# Shaping a nanobody against an Agromyces polyketide cyclase

Our target is a polyketide cyclase from Agromyces, possibly one domain of the full protein. The site combines an alanine-rich patch near the N-terminus, a proline-containing loop, and the end of a helix that runs into a glycine-rich tail.

Here is the target: MRSTGSRLVAAPAAAVRSVLLSPTTLPEWNPAFVALGGAGAAVVGDEHPLTVLGGLRGVFTYTAVQPARVEMEWQVPGLAEWCAWQLEDTPEGTLVVHEVERRGALAVVLGGGTAALPGLRLQRLADVINRRGAGGGPEIEIHT

And our starting binder, a 112-residue nanobody: EVQLVESGGGLVQAGGSLRLSCVASGIIDSKYWMAWYRQPPGNERDWVATIRNSRRYYADSVKGRFTVSRDNAKNTLYLQMNSLEPEDTATYYCWDGRTKIWGQGTLVTVSS

Everything we say about structures and binding is computed rather than measured. Numbering runs sequentially along each chain, without an antibody scheme. Each mutant is built on the best design so far and compared with it.

## R56S and G97N

We begin with the binder's Arg56, in CDR2, which rests against target Gly136 and forms a salt bridge with Glu139. Binder Gly97, in CDR3, has no steady contact.

Here's the takeaway for this pair: predicted binding deteriorates sharply. No reliable pose emerges. The salt bridge may matter in this starting interface, but we cannot separate the two mutations.

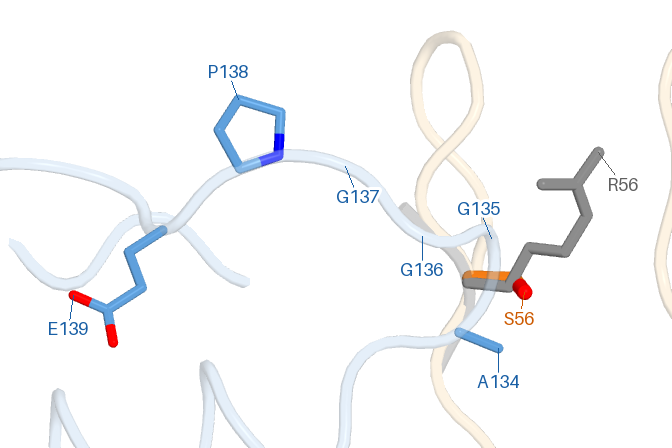
R56S near target Gly136 and Glu139, with the old side chain gray, the new one orange and target residues blue. Throughout, dashed lines are the polar contacts of just the one model drawn; the text counts only contacts that most of the models share.

## S54D and R56S

Again serine replaces the binder's salt-bridging Arg56, this time with a mutation at Ser54, which grazes target Gly133 and Gly136.

This form of the binder is predicted to grip the target far less tightly. It finds no convincing placement. The shared R56S is a suspect in this setting, although neither mutant tests it alone.

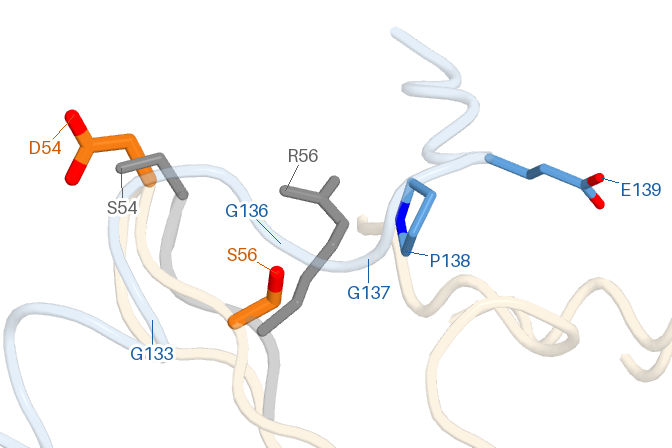
R56S and S54D near target Gly133, Gly136 and Glu139.

## I51M

The binder's Ile51 lies in CDR2 and makes no lasting contact with the target.

Now, when it comes to I51M, modelled binding gets much worse. The pose becomes uncertain, and the contacts don't explain why. Perhaps branched isoleucine supports the loop in a way that flexible methionine cannot.

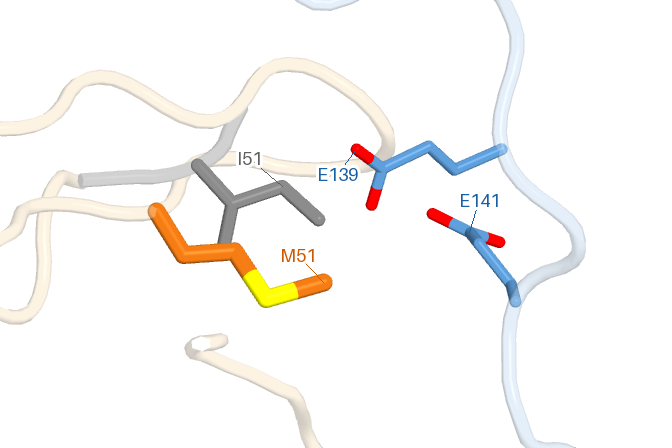
I51M with target Glu139 and Glu141.

## R52G, S54T and Y57H

In CDR2, Arg52 just brushes target Glu92, and Ser54 skims the tail. The binder's Tyr57 does much more: it hydrogen-bonds to the backbone of target Ala10 and nestles against Ala11, Pro12, Ala15, Ile129, Arg132 and Gly133.

As a variant of the best design so far, this mutant is a far weaker predicted binder. It has no dependable pose. Smaller, more polar histidine may cover that largely nonpolar patch poorly, though the other mutations could contribute.

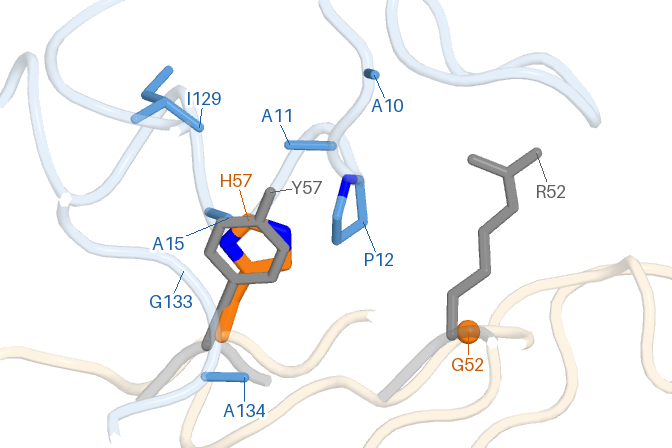
Y57H and R52G with target Ala10, Pro12, Ala15 and Ile129.

## S54D, R55L and R56T

Between the binder's lightly engaged Ser54 and salt-bridging Arg56 sits Arg55, which hydrogen-bonds to both the backbone and side chain of target Asn130.

We look at all three mutations together, and the predicted call is greatly reduced binding. No trustworthy complex forms. Leucine's side chain cannot hydrogen-bond and threonine has no charge, so losing two neighboring polar attachments is a plausible cause.

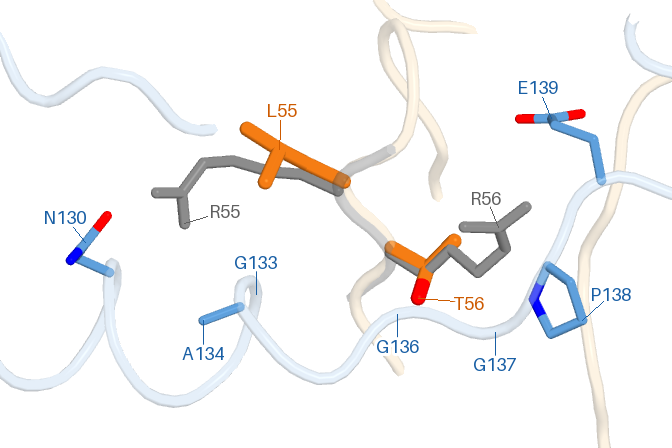
R56T and R55L laid onto the earlier design's pose, near target Asn130 and Glu139.

## Y32P and Y57S

The binder's Tyr32, in CDR1, leans on target Pro91, while its Tyr57 covers the patch around target Pro12.

The takeaway for Y32P with Y57S is that computed binding deteriorates badly. We get no credible pose. Removing two aromatic rings probably costs too much packing, and proline may also distort CDR1.

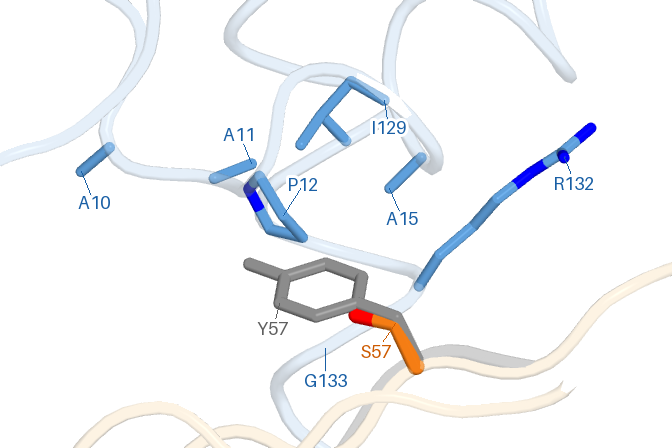
Y57S laid onto the earlier design's pose, beside target Ala11, Pro12 and Ala15.

## S54D, Y57W and G97N

We are still working from the starting binder, with Ser54 grazing the tail, Tyr57 on the alanine-rich patch and Gly97 without a steady partner.

This form is expected to grip the target more tightly, and we carry all three mutations forward. Trp57 lies against target Ala11, Pro12, Ala15 and Gly133, without tyrosine's hydrogen bond. Binder Asp54 skims target residues 134 to 137, and Asn97 skims residues 89 to 91.

Elsewhere, binder Trp33 gains a hydrogen bond to the target's Pro91 backbone and contact with Gly93. Binder Arg56 trades its salt bridge for a backbone-to-backbone hydrogen bond with target Ala134, and framework Trp47 loses target Ser18. A broad indole plausibly suits these small nonpolar residues, but the credit belongs to the trio.

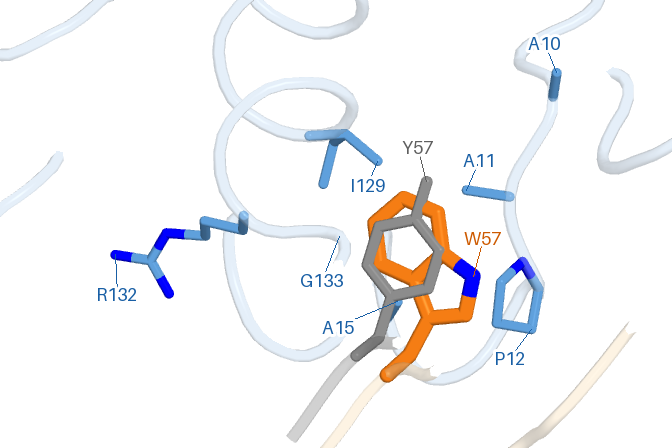
Y57W among target Ala11, Pro12, Ala15 and Gly133.

## D54Q, R55Q and R56Y

In our updated binder, Asp54 brushes the tail, Arg55 bonds to target Asn130, and Arg56 pairs its backbone with target Ala134.

When it comes to these three mutations, predicted binding gets worse. Gln54 and Tyr56 touch target Ile140 and Pro138, respectively, but Gln55 has no steady partner, and framework Asp60 loses a salt bridge with target Arg132. Packing farther along the tail apparently cannot replace the polar contacts at the helix end.

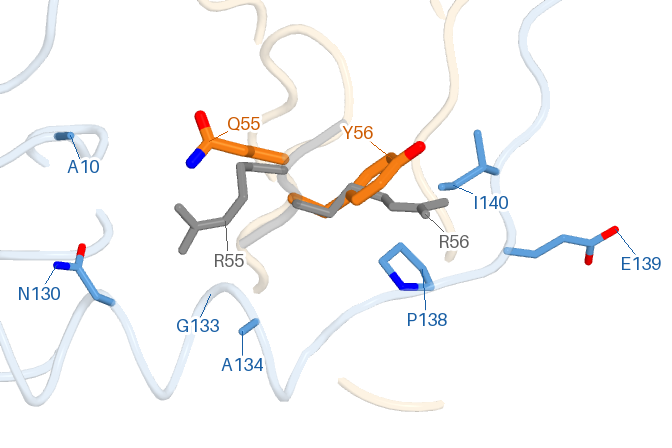
R56Y and R55Q near target Asn130, Ala134 and Pro138.

## R56P

Here only the binder's Arg56 changes, the residue whose backbone bonds to target Ala134.

As a variant of the best design so far, R56P is computed to be a much weaker binder. The pose moves, Pro56 merely grazes target Gly133, and binder Trp33 loses its bond to target Pro91. Proline lacks an amide hydrogen and restricts the backbone, either of which could disrupt pairing with the tail.

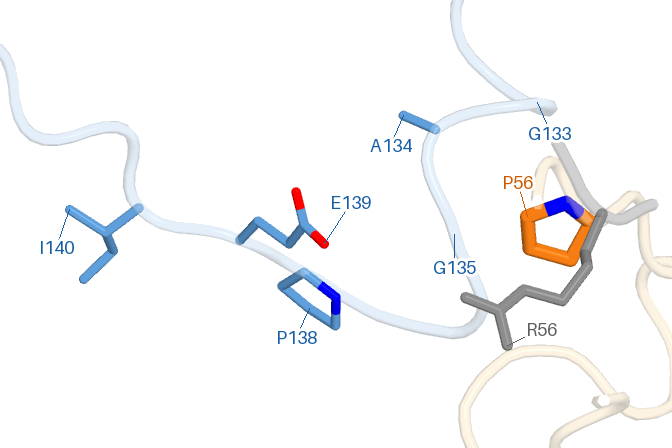
R56P beside target Gly133, Ala134 and Gly135.

## W57R and N97D

The binder's Trp57 covers the alanine-rich patch, while Asn97 lightly touches target Asp89, Thr90 and Pro91.

Looking at this pair, the predicted call is a large reduction in binding. The binder cannot be placed with confidence. Arginine probably suits the nonpolar patch poorly, and the new aspartate may repel target Asp89.

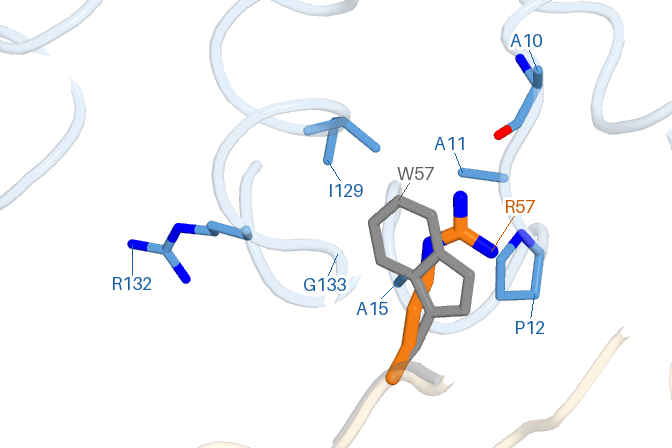
W57R laid onto the earlier design's pose, near target Ala11, Pro12 and Arg132.

## T99R

The binder's Thr99 sits in CDR3, with no consistent target contact.

Here's the takeaway for T99R: predicted binding improves, so we keep it. Arg99 has no steady contact either, but neighboring Lys100 gains a salt bridge with target Asp89, while binder Trp33 loses contact with target Ala10. The benefit seems indirect, perhaps through the shape or charge of CDR3.

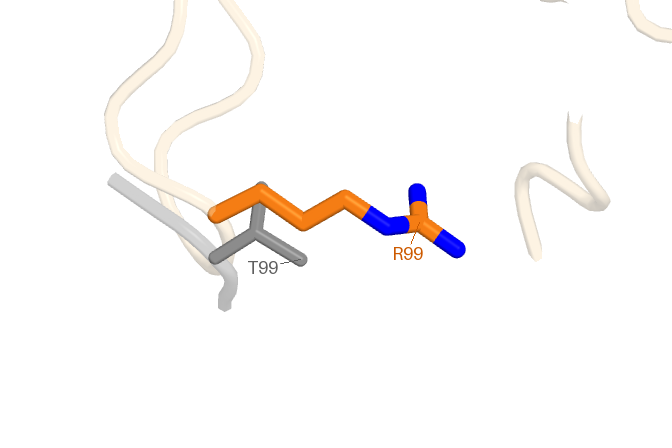
T99R, with no target residue close enough to draw.

## W33V and R52Y

By now, the binder's Trp33, in CDR1, touches target Ala11, Pro12, Glu92 and Gly93. Both it and binder Arg52 hydrogen-bond to the target's Pro91 backbone, and Arg52 also forms a salt bridge with target Glu139.

The doubly mutated form grips far less tightly in the prediction. No clear pose remains. Valine cannot match the indole's reach or hydrogen bond, and tyrosine lacks arginine's charge, so either loss could be responsible.

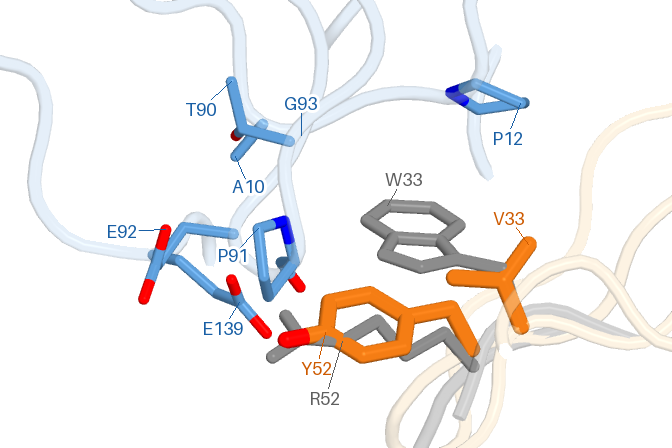
W33V and R52Y laid onto the earlier design's pose, near target Pro12, Pro91 and Glu139.

## R55L, R56Y and K100R

The binder's Arg55 now hydrogen-bonds to target Asn130, Ala134 and Gly136 and lies along the nearby glycines. Binder Arg56 holds the backbone of target Ala134, and Lys100 pairs with target Asp89.

Now, for this combination, modelled binding gets far worse. Arg100 keeps the salt bridge, but the binder shifts. Leu55 only rests against target Gly133 and Ala134, while Tyr56 pairs its backbone with Gly133 and lies along residues 136 to 138.

Binder Trp57 gains a bond to the target's Ile129 backbone, and Trp33 regains target Ala10, yet the links from Trp33 to target Pro91 and from Asp60 to target Arg132 disappear. Losing Arg55's hydrogen bonds is a likely contributor, consistent with both earlier mutants that replace it.

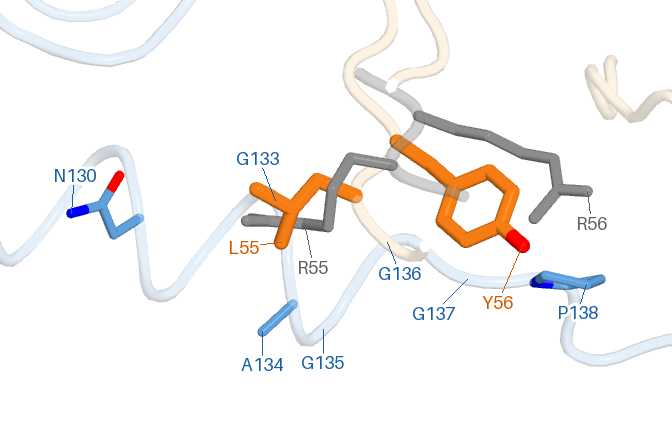
R55L and R56Y near target Asn130, Gly133, Ala134 and Pro138.

## K31S and R56S

The binder's Lys31, in CDR1, only brushes target Pro91. Its Arg56 engages target Ala134 through the backbone.

As a variant of the best design so far, this is a stronger predicted binder, and both mutations stay. Ser31 has no steady contact, and Ser56 preserves the backbone bond. Binder Asp54 gains a backbone-to-backbone bond with target Gly136, and Trp57 bonds to the backbone of target Ile129.

Why might R56S fare differently now? In the starting design, arginine supplies a salt bridge. Here that bridge is already gone, so serine may cost little and let the tail settle closer. We cannot separate its effect from that of K31S.

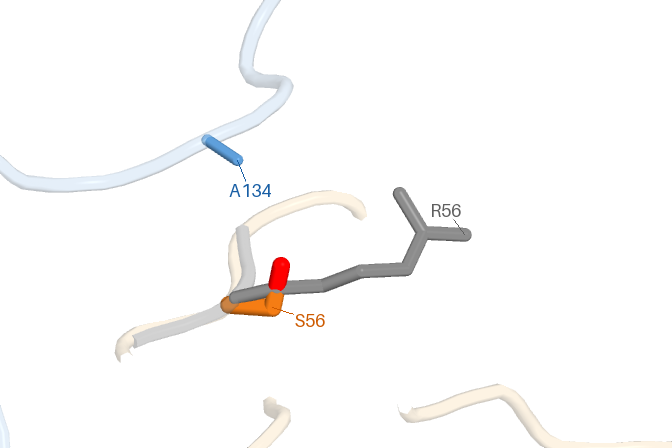
R56S beside target Ala134.

## Y58H

The binder's Tyr58, in CDR2, makes only glancing contact with target Ala134.

We look at Y58H, and the predicted call is essentially no change in binding. His58 has no steady contact, suggesting that this light touch contributes little. We keep tyrosine.

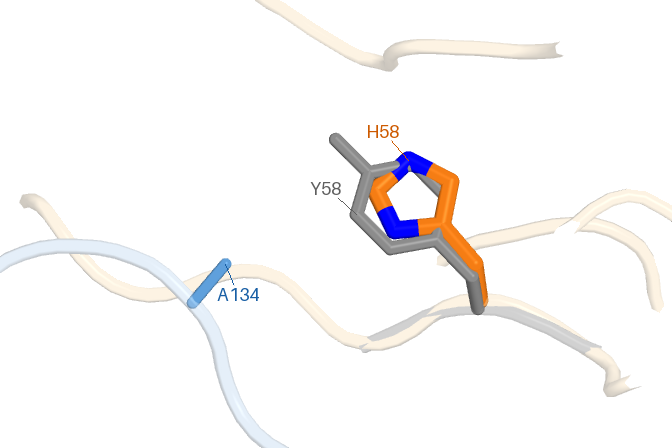
Y58H beside target Ala134.

## What this target wants from a binder

The best design overall carries K31S, S54D, R56S, Y57W, G97N and T99R. It is predicted to bind far better than the start, with a confidently modelled interface.

Here is its sequence: EVQLVESGGGLVQAGGSLRLSCVASGIIDSSYWMAWYRQPPGNERDWVATIRNDRSWYADSVKGRFTVSRDNAKNTLYLQMNSLEPEDTATYYCWDNRRKIWGQGTLVTVSS

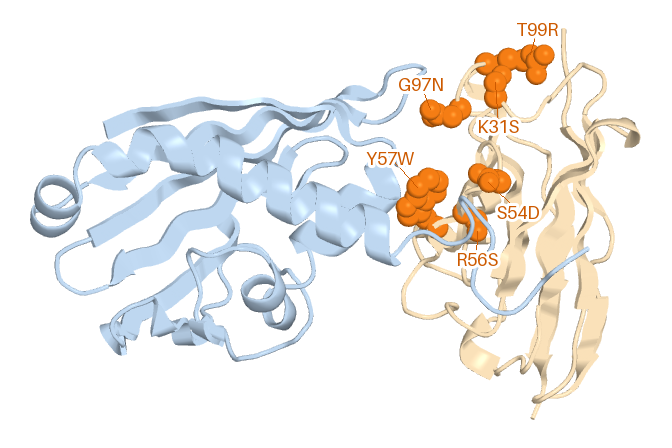
The whole final complex, with the target pale blue, the binder pale orange and side chains that differ from the start as orange spheres.

The predictions favor large aromatics over the target's small nonpolar residues. Binder Trp33 and Trp57 both cover target Ala11 and Pro12, and each hydrogen-bonds to the target's backbone. Binder Trp47 adds packing against target Ala14 and Ala15, as does Thr50 against Pro12.

At the helix end and glycine-rich tail, they favor hydrogen bonds: binder Arg55 holds target Asn130, while the backbones of binder Asp54 and Ser56 pair with target Gly136 and Ala134. Once that pairing exists at position 56, a small side chain appears sufficient. Two salt bridges complete the interface, from binder Asp60 to target Arg132 and from binder Lys100 to target Asp89, the latter apparently helped by Arg99.

The predictions argue against proline at binder position 56 and methionine at 51. They also disfavor replacing Arg55, shrinking Trp33, or putting a smaller polar or charged residue at 57, although those lessons come from mutants with several changes at once.